# Tuning a minibinder against a MarR-type protein

The starting design is a 69-residue, three-helix minibinder set against an HTH marR-type domain-containing protein from Alphaproteobacteria.

Starting binder: SEEEIEEVLELAQIAIAAAKAIGDKDSIELLEIALSFLEKAAKKYPDEGEDEFSFYISQARTLLERLKQ

Target: MDSLRRIVQALRRAATQYEGFTSAQIFVLRTLETSEGASINDLAALTHTHQSTASEMVARLEANGLIERRTAKDDRRRVELYLSASGRNVVRDQGRTPQEEIVDAIATLTSENRTALAQGLKALTEAAGLSETVPQLFFEGSDQ

Binder helix 1 runs past target Leu11, Gln99 and Ile106, helix 2 lies along target Leu121 to Thr133, and helix 3 covers the target surface around Ala24, His48 and Met57. All structures are models, and the binding effects estimated from them have not been tested experimentally.

## D26T/T62V

Problem: Binder Asp26 grazes target Thr115 and Ala118, while binder Thr62 rests on target His48. What do threonine and valine do here?

Solution: Predicted binding is improved, and this variant becomes the running best. Thr26 remains peripheral, but Val62 packs against target His48, Thr49 and His50. Trading a hydroxyl for a methyl probably suits that loop, though neither swap is tested alone.

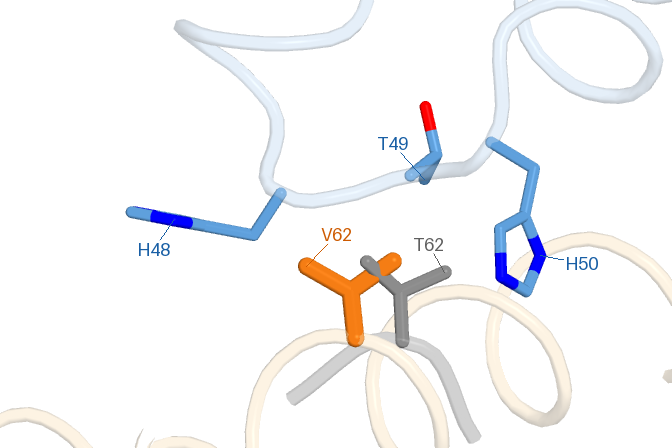
T62V beside target His48, Thr49 and His50, with the old side chain gray, the new one orange and target residues blue. These views use one predicted model apiece and draw its polar contacts as dashes; the text counts only contacts that most of the models share.

## L30A

Problem: Binder Leu30, in helix 2, meets target Leu121. What happens when it shrinks to alanine?

Solution: The swap improves predicted binding and is kept. Ala30 touches target Thr125 instead, and its small size may let the helices settle together more comfortably.

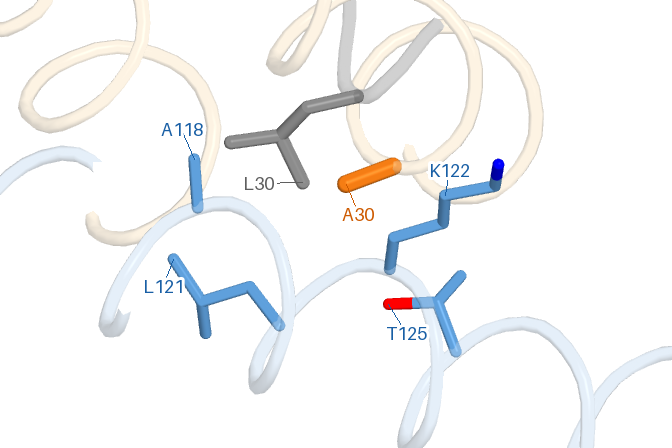
L30A near target Leu121 and Thr125.

## Y56V/R66K

Problem: Binder Tyr56 hydrogen-bonds to target Ser23 and the backbone of Ala24, which it also lies against. Binder Arg66 brushes target His48. How do valine and lysine compare?

Solution: Predicted binding is greatly reduced, so the running best stands. The model cannot place this variant reliably. Losing tyrosine's reach and hydrogen bonds is the likelier cause, although R66K may contribute.

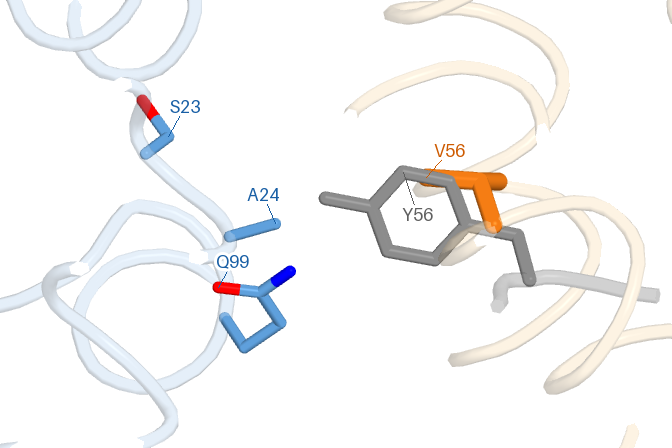
Y56V near target Ser23, Ala24 and Gln99.

## E3D/E52K

Problem: Binder Glu3 has no lasting target contact, whereas binder Glu52 touches target Thr22 and hydrogen-bonds to Ser23. What follows from shortening the first and reversing the second's charge?

Solution: The pair sharply reduces predicted binding and is dropped. Neither new residue holds a contact, and binder Asp51 loses its hydrogen bond to target Gln25 and its packing on Arg60. Lysine plausibly unsettles this polar patch.

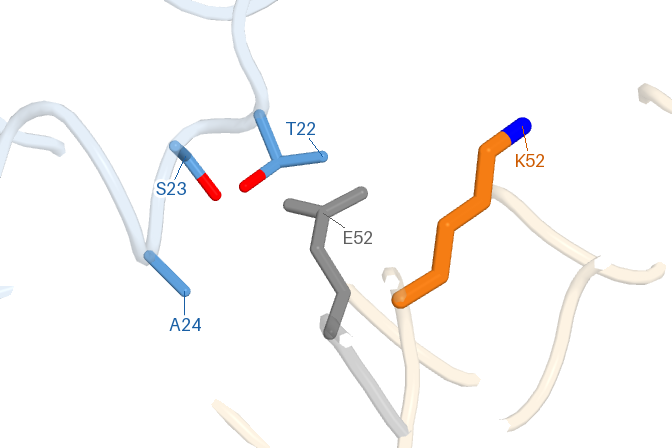
E52K beside target Thr22, Ser23 and Ala24.

## E29D/D51Y

Problem: Binder Glu29 forms a salt bridge with target Lys122. Binder Asp51 forms one with target Arg60, hydrogen-bonds to Gln25 and touches Met57. How do aspartate and tyrosine fare?

Solution: Predicted binding is essentially unchanged, and neither is adopted. Both salt bridges go, but Asp29 still touches target Lys122, and Tyr51 packs against and hydrogen-bonds to target Arg60, perhaps compensating.

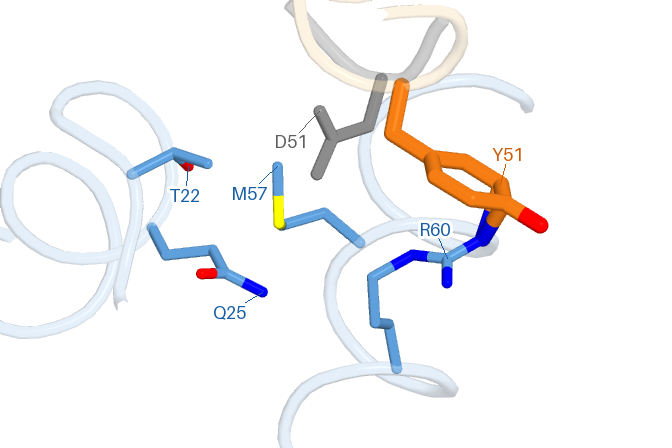
D51Y among target Gln25, Met57 and Arg60.

## K20I/D51E

Problem: Binder Lys20 touches target His48 and hydrogen-bonds to Gln99, while binder Asp51 links target Gln25 and Arg60. What about isoleucine and a longer acid?

Solution: With predicted binding improved, both carry forward. Ile20 stays against target His48. Glu51 keeps its partners and adds a hydrogen bond to target Thr22, although binder Glu52 loses its bond to target Ser23. Either the acid's reach or removing lysine's charge could be responsible.

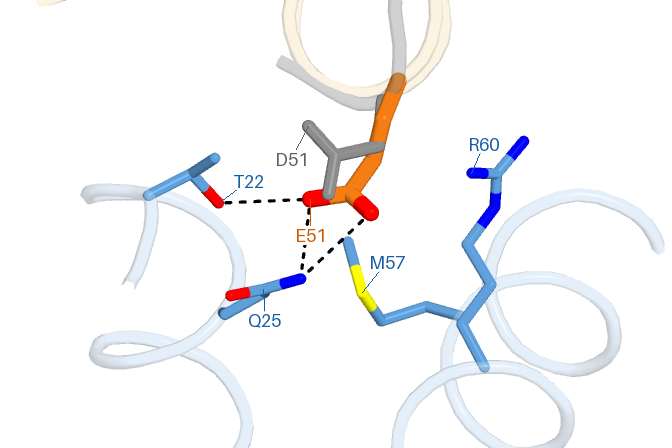
D51E among target Thr22, Gln25 and Arg60.

## E4K

Problem: Binder Glu4, early in helix 1, skims target Phe138. Does reversing its charge matter?

Solution: Predicted binding is about the same, and the swap is left behind. Lys4 meets target Phe139 while binder Phe37 leaves target Pro135, suggesting an even trade at the periphery.

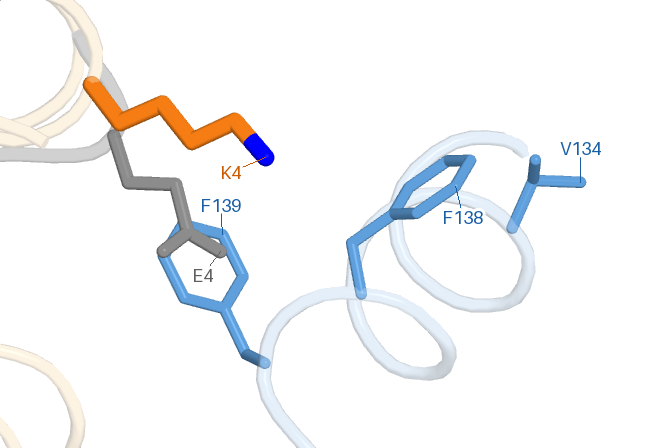
E4K near target Phe138 and Phe139.

## E10K/A21N

Problem: In helix 1, binder Glu10 touches target Leu11, and binder Ala21 sits against target Val103 and Ile106. What do lysine and asparagine bring?

Solution: Predicted binding is strongly reduced, and both are discarded. Lys10 still touches target Leu11, Asn21 retains only target Ile106, and binder Ile22 loses target Ala118. An amide may fit poorly on this nonpolar patch, and lysine may be repelled by nearby target Arg12.

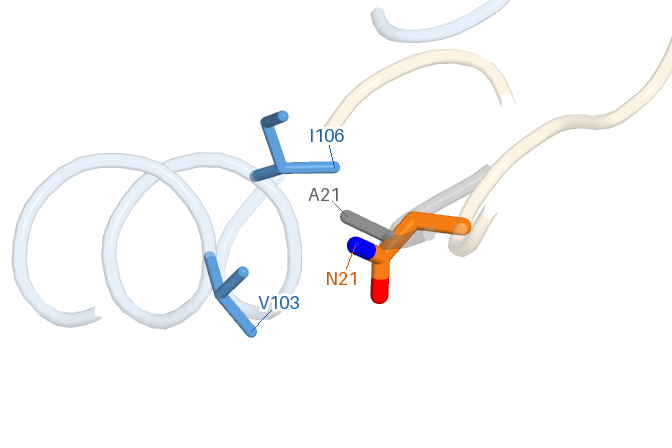
A21N facing target Val103 and Ile106.

## E50Y/V62S

Problem: Binder Glu50 makes a salt bridge to target Arg60, and binder Val62 covers target His48 through His50. How do tyrosine and serine perform?

Solution: They reduce predicted binding, leaving the running best in place. Tyr50 hardly reaches target Arg60, Ser62 holds only target Thr49, and binder Ser58 loses a hydrogen bond to target His50. Both the missing charge pair and the thinner packing could matter.

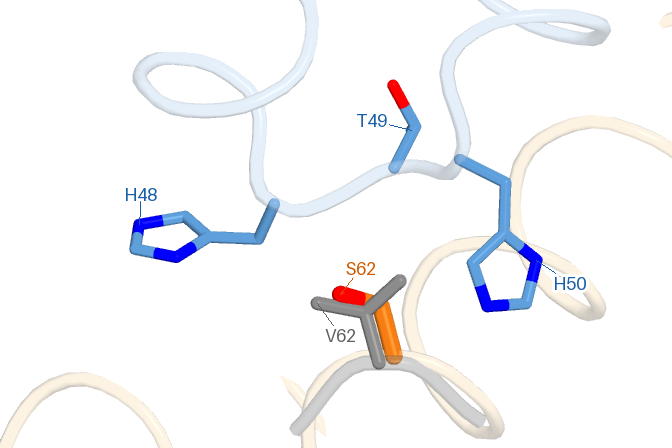
V62S beside target His48, Thr49 and His50.

## A17G/E29P

Problem: Binder Ala17 contacts target Gln99 and Ile102, and binder Glu29 pairs with target Lys122. What happens with glycine and proline?

Solution: Predicted binding is improved, making this the running best. Gly17 only brushes the target, while Pro29 lies against target Lys122, Thr125 and Glu126. Binder Glu52 regains its bond to target Ser23. Both new residues often destabilize helices, but proline may be tolerated this early in helix 2, and it removes an acid near target Glu126. Their separate contributions are unknown.

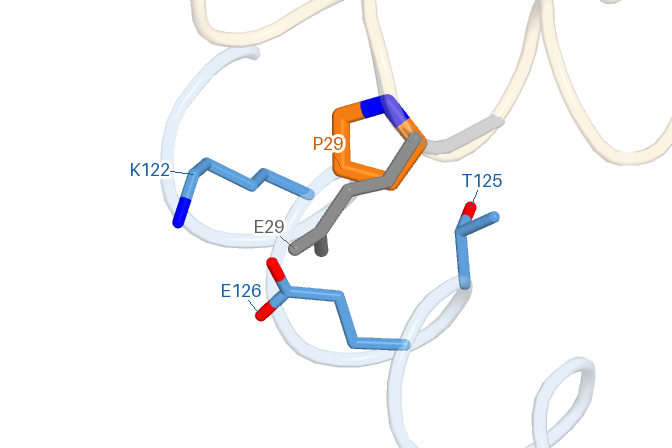
E29P near target Lys122, Thr125 and Glu126, with the old binder laid onto the new pose.

## E10L/I33M

Problem: Binder Glu10 now forms a salt bridge with target Arg12, and binder Ile33 touches target Thr125 and Gly129. What do leucine and methionine change?

Solution: Together they improve predicted binding and are retained. Leu10 nestles among target Leu11, Arg12 and Pro98, Met33 keeps target Thr125, and binder Ile14 gains target Ile102. Broader nonpolar packing may outweigh the lost salt bridge, though Met33 could share the credit.

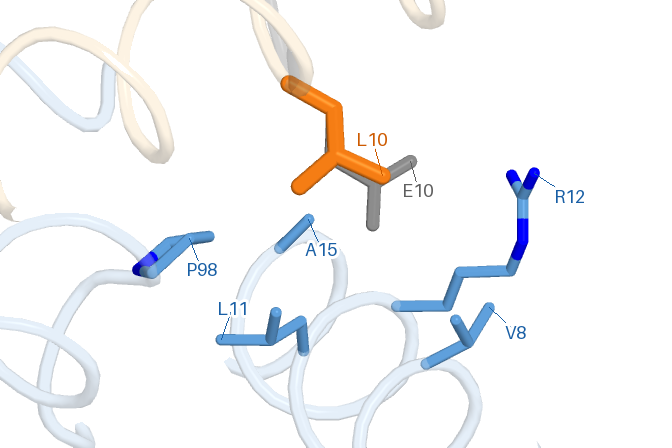
E10L among target Leu11, Arg12 and Pro98.

## I20S/E51I

Problem: Binder Ile20 touches target His48 and Val103, while binder Glu51 bonds with target Thr22, Gln25 and Arg60. What if the first turns polar and the second nonpolar?

Solution: Predicted binding is roughly unchanged, so the running best stays. Ser20 makes only glancing contact, and Ile51 leans on target Glu56 and Arg60 without polar bonds. The contacts do not readily explain why these losses cost so little.

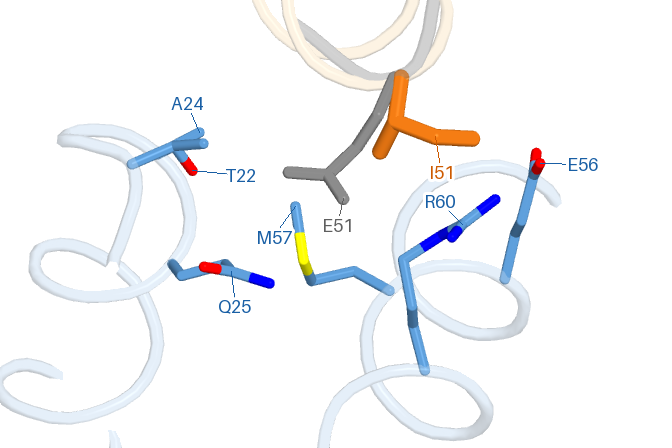
E51I near target Gln25, Glu56 and Arg60.

## G17S/A21K

Problem: Binder Gly17 grazes target Gln99, Ile102 and Val103, and binder Ala21 meets target Ile106. How do larger side chains fare?

Solution: Predicted binding is reduced, and the variant is set aside. Ser17 touches target Val103 and Lys21 forms a salt bridge with target Asp104, but the binder shifts, and its Leu10 leaves target Arg12 and Pro98. The added bulk probably displaces helix 1.

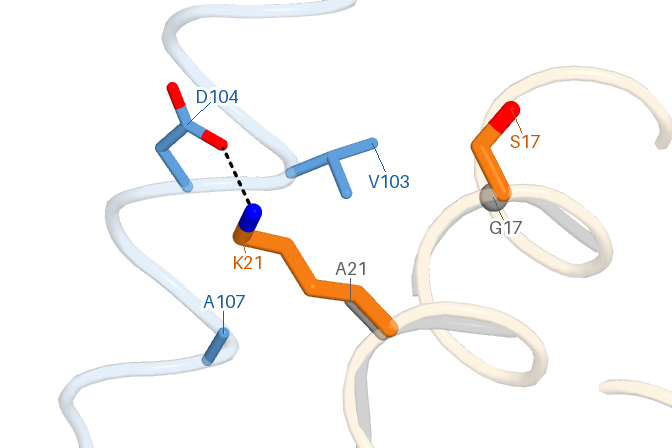
G17S/A21K near target Val103, Asp104 and Ala107, with the old binder laid onto the new pose.

## F55Y/V62Q

Problem: Binder Phe55 sits among target Ala24, Phe27, Val28, Thr49 and Met57, and binder Val62 lies on the target's His48 loop. What comes of adding polar groups to both?

Solution: This reduces predicted binding and is not kept. Tyr55 loses target Phe27 and Met57, whereas Gln62 keeps the loop contacts and hydrogen-bonds to target His50. That hints at a hydroxyl fitting poorly in a largely nonpolar pocket.

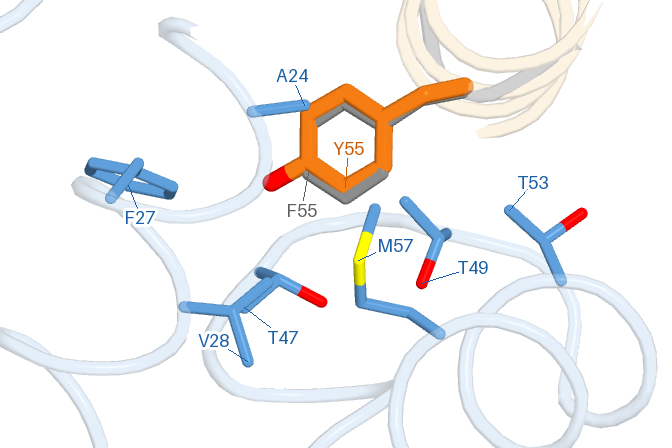
F55Y among target Ala24, Phe27, Val28 and Met57.

## Q13Y/F55Q

Problem: Binder Gln13 hydrogen-bonds to target Ser23 and touches Pro98 and Gln99, while binder Phe55 fills the pocket by target Phe27. What if the first gains a ring and the second gives one up?

Solution: Predicted binding is reduced by a wide margin, and neither swap survives. Tyr13 keeps only target Pro98, and Gln55 only target Ala24. Vacating the pocket is a likely cause, possibly compounded by the lost hydrogen bond.

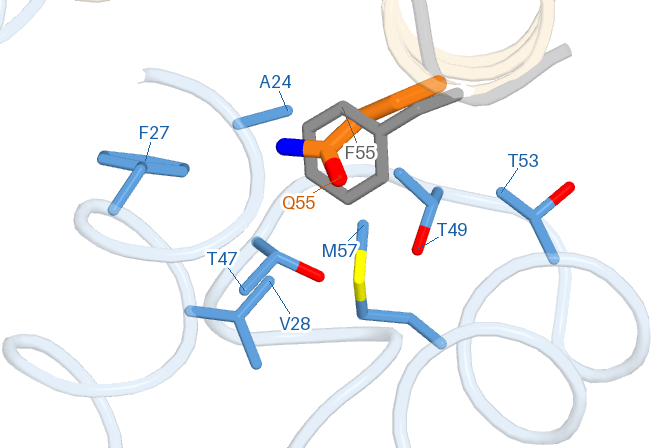
F55Q among target Ala24, Phe27, Val28 and Met57.

## E52Q/Q59E

Problem: Binder Glu52 hydrogen-bonds to target Ser23, and binder Gln59 to target Gln99 and the Thr47 backbone. What does moving the charge along helix 3 do?

Solution: It leaves predicted binding about level, and the running best holds. Gln52 still bonds to target Ser23, and Glu59 to target Gln99. Hydrogen-bonding ability seems more important here than negative charge.

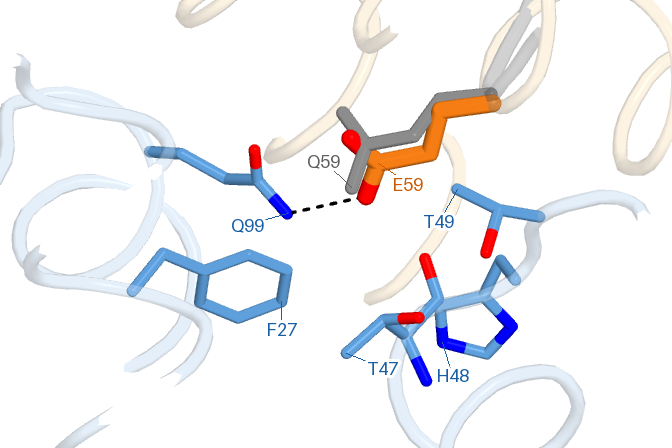
Q59E near target Thr47, His48, Thr49 and Gln99.

## L10R/E52L

Problem: Binder Leu10 contacts target Leu11, Arg12 and Pro98, and binder Glu52 engages target Thr22 and Ser23. How do arginine and leucine compare?

Solution: Predicted binding is reduced, so both are dropped. Arg10 trades its packing for a hydrogen bond to the target Leu11 backbone. Leu52 cannot bond to target Ser23, and binder Glu51 loses its bonds to target Thr22 and Gln25. Either site could account for the decline.

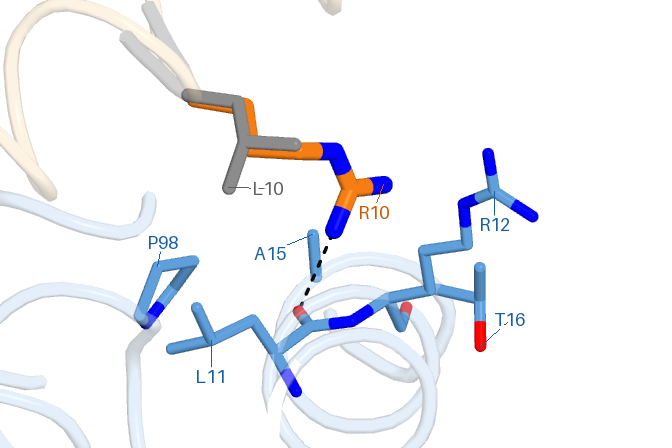
L10R among target Leu11, Arg12 and Pro98.

## R61M

Problem: Binder Arg61, in helix 3, lightly touches target His50. What does methionine do there?

Solution: Predicted binding is effectively unchanged, and arginine stays. Met61 packs against target His50, but this edge contact apparently adds little.

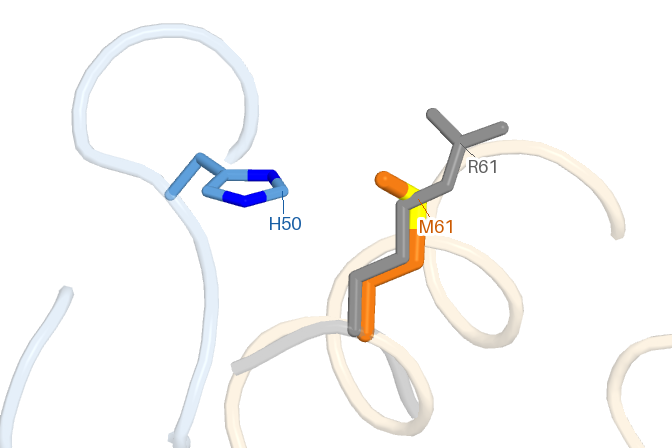
R61M beside target His50.

## I20V/R61Q

Problem: Binder Ile20 spans target His48 and Val103, and binder Arg61 skims target His50. What happens when both are shortened?

Solution: The variant leaves predicted binding much the same and is not adopted. Val20 keeps only target Val103, while Gln61 meets target His50 and binder Ile16 gains target Gln99. Both positions appear tolerant.

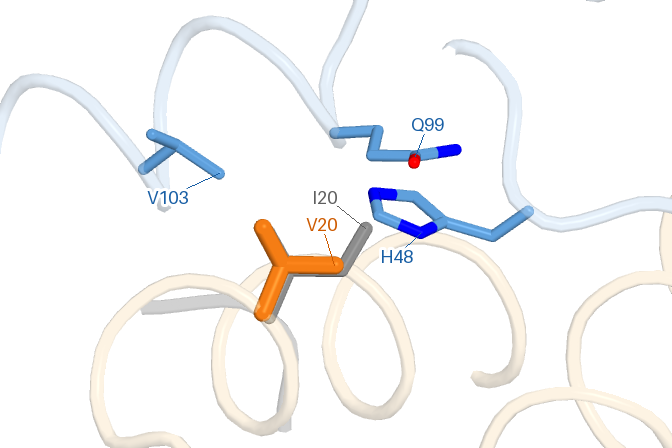
I20V near target His48, Gln99 and Val103.

## The resulting design

The overall best combines D26T/T62V, L30A, K20I/D51E, A17G/E29P and E10L/I33M. Its interface is confidently modeled, and predicted binding is greatly improved over the start.

Final binder: SEEEIEEVLLLAQIAIGAAIAIGDKTSIPALEMALSFLEKAAKKYPDEGEEEFSFYISQARVLLERLKQ

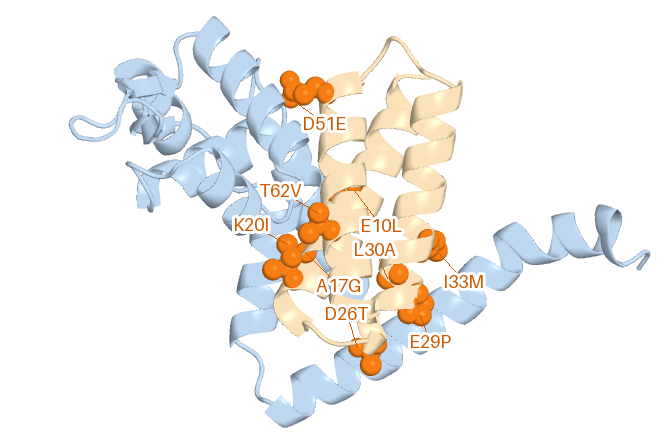
The final complex, with the target pale blue, the binder pale orange and side chains that differ from the start as orange spheres.

## What this target wants

Most swaps come in pairs, so individual preferences are inferences. On binder helix 3, the predictions favor Phe55 in the nonpolar pocket, Tyr56 bonding to target Ser23 and Ala24, glutamate or glutamine at 52, and valine at 62 against the target's His48 loop. On binder helix 1, they favor leucine at 10 and small residues at 17 and 21, and on helix 2, compact Pro29 and Ala30. Binder positions 4, 20, 51 and 61 accept varied chemistry.

The predictions disfavor binders with polar replacements at 55 or 62, valine at 56, lysine or leucine at 52, positive charge at 10, or larger polar residues at 21.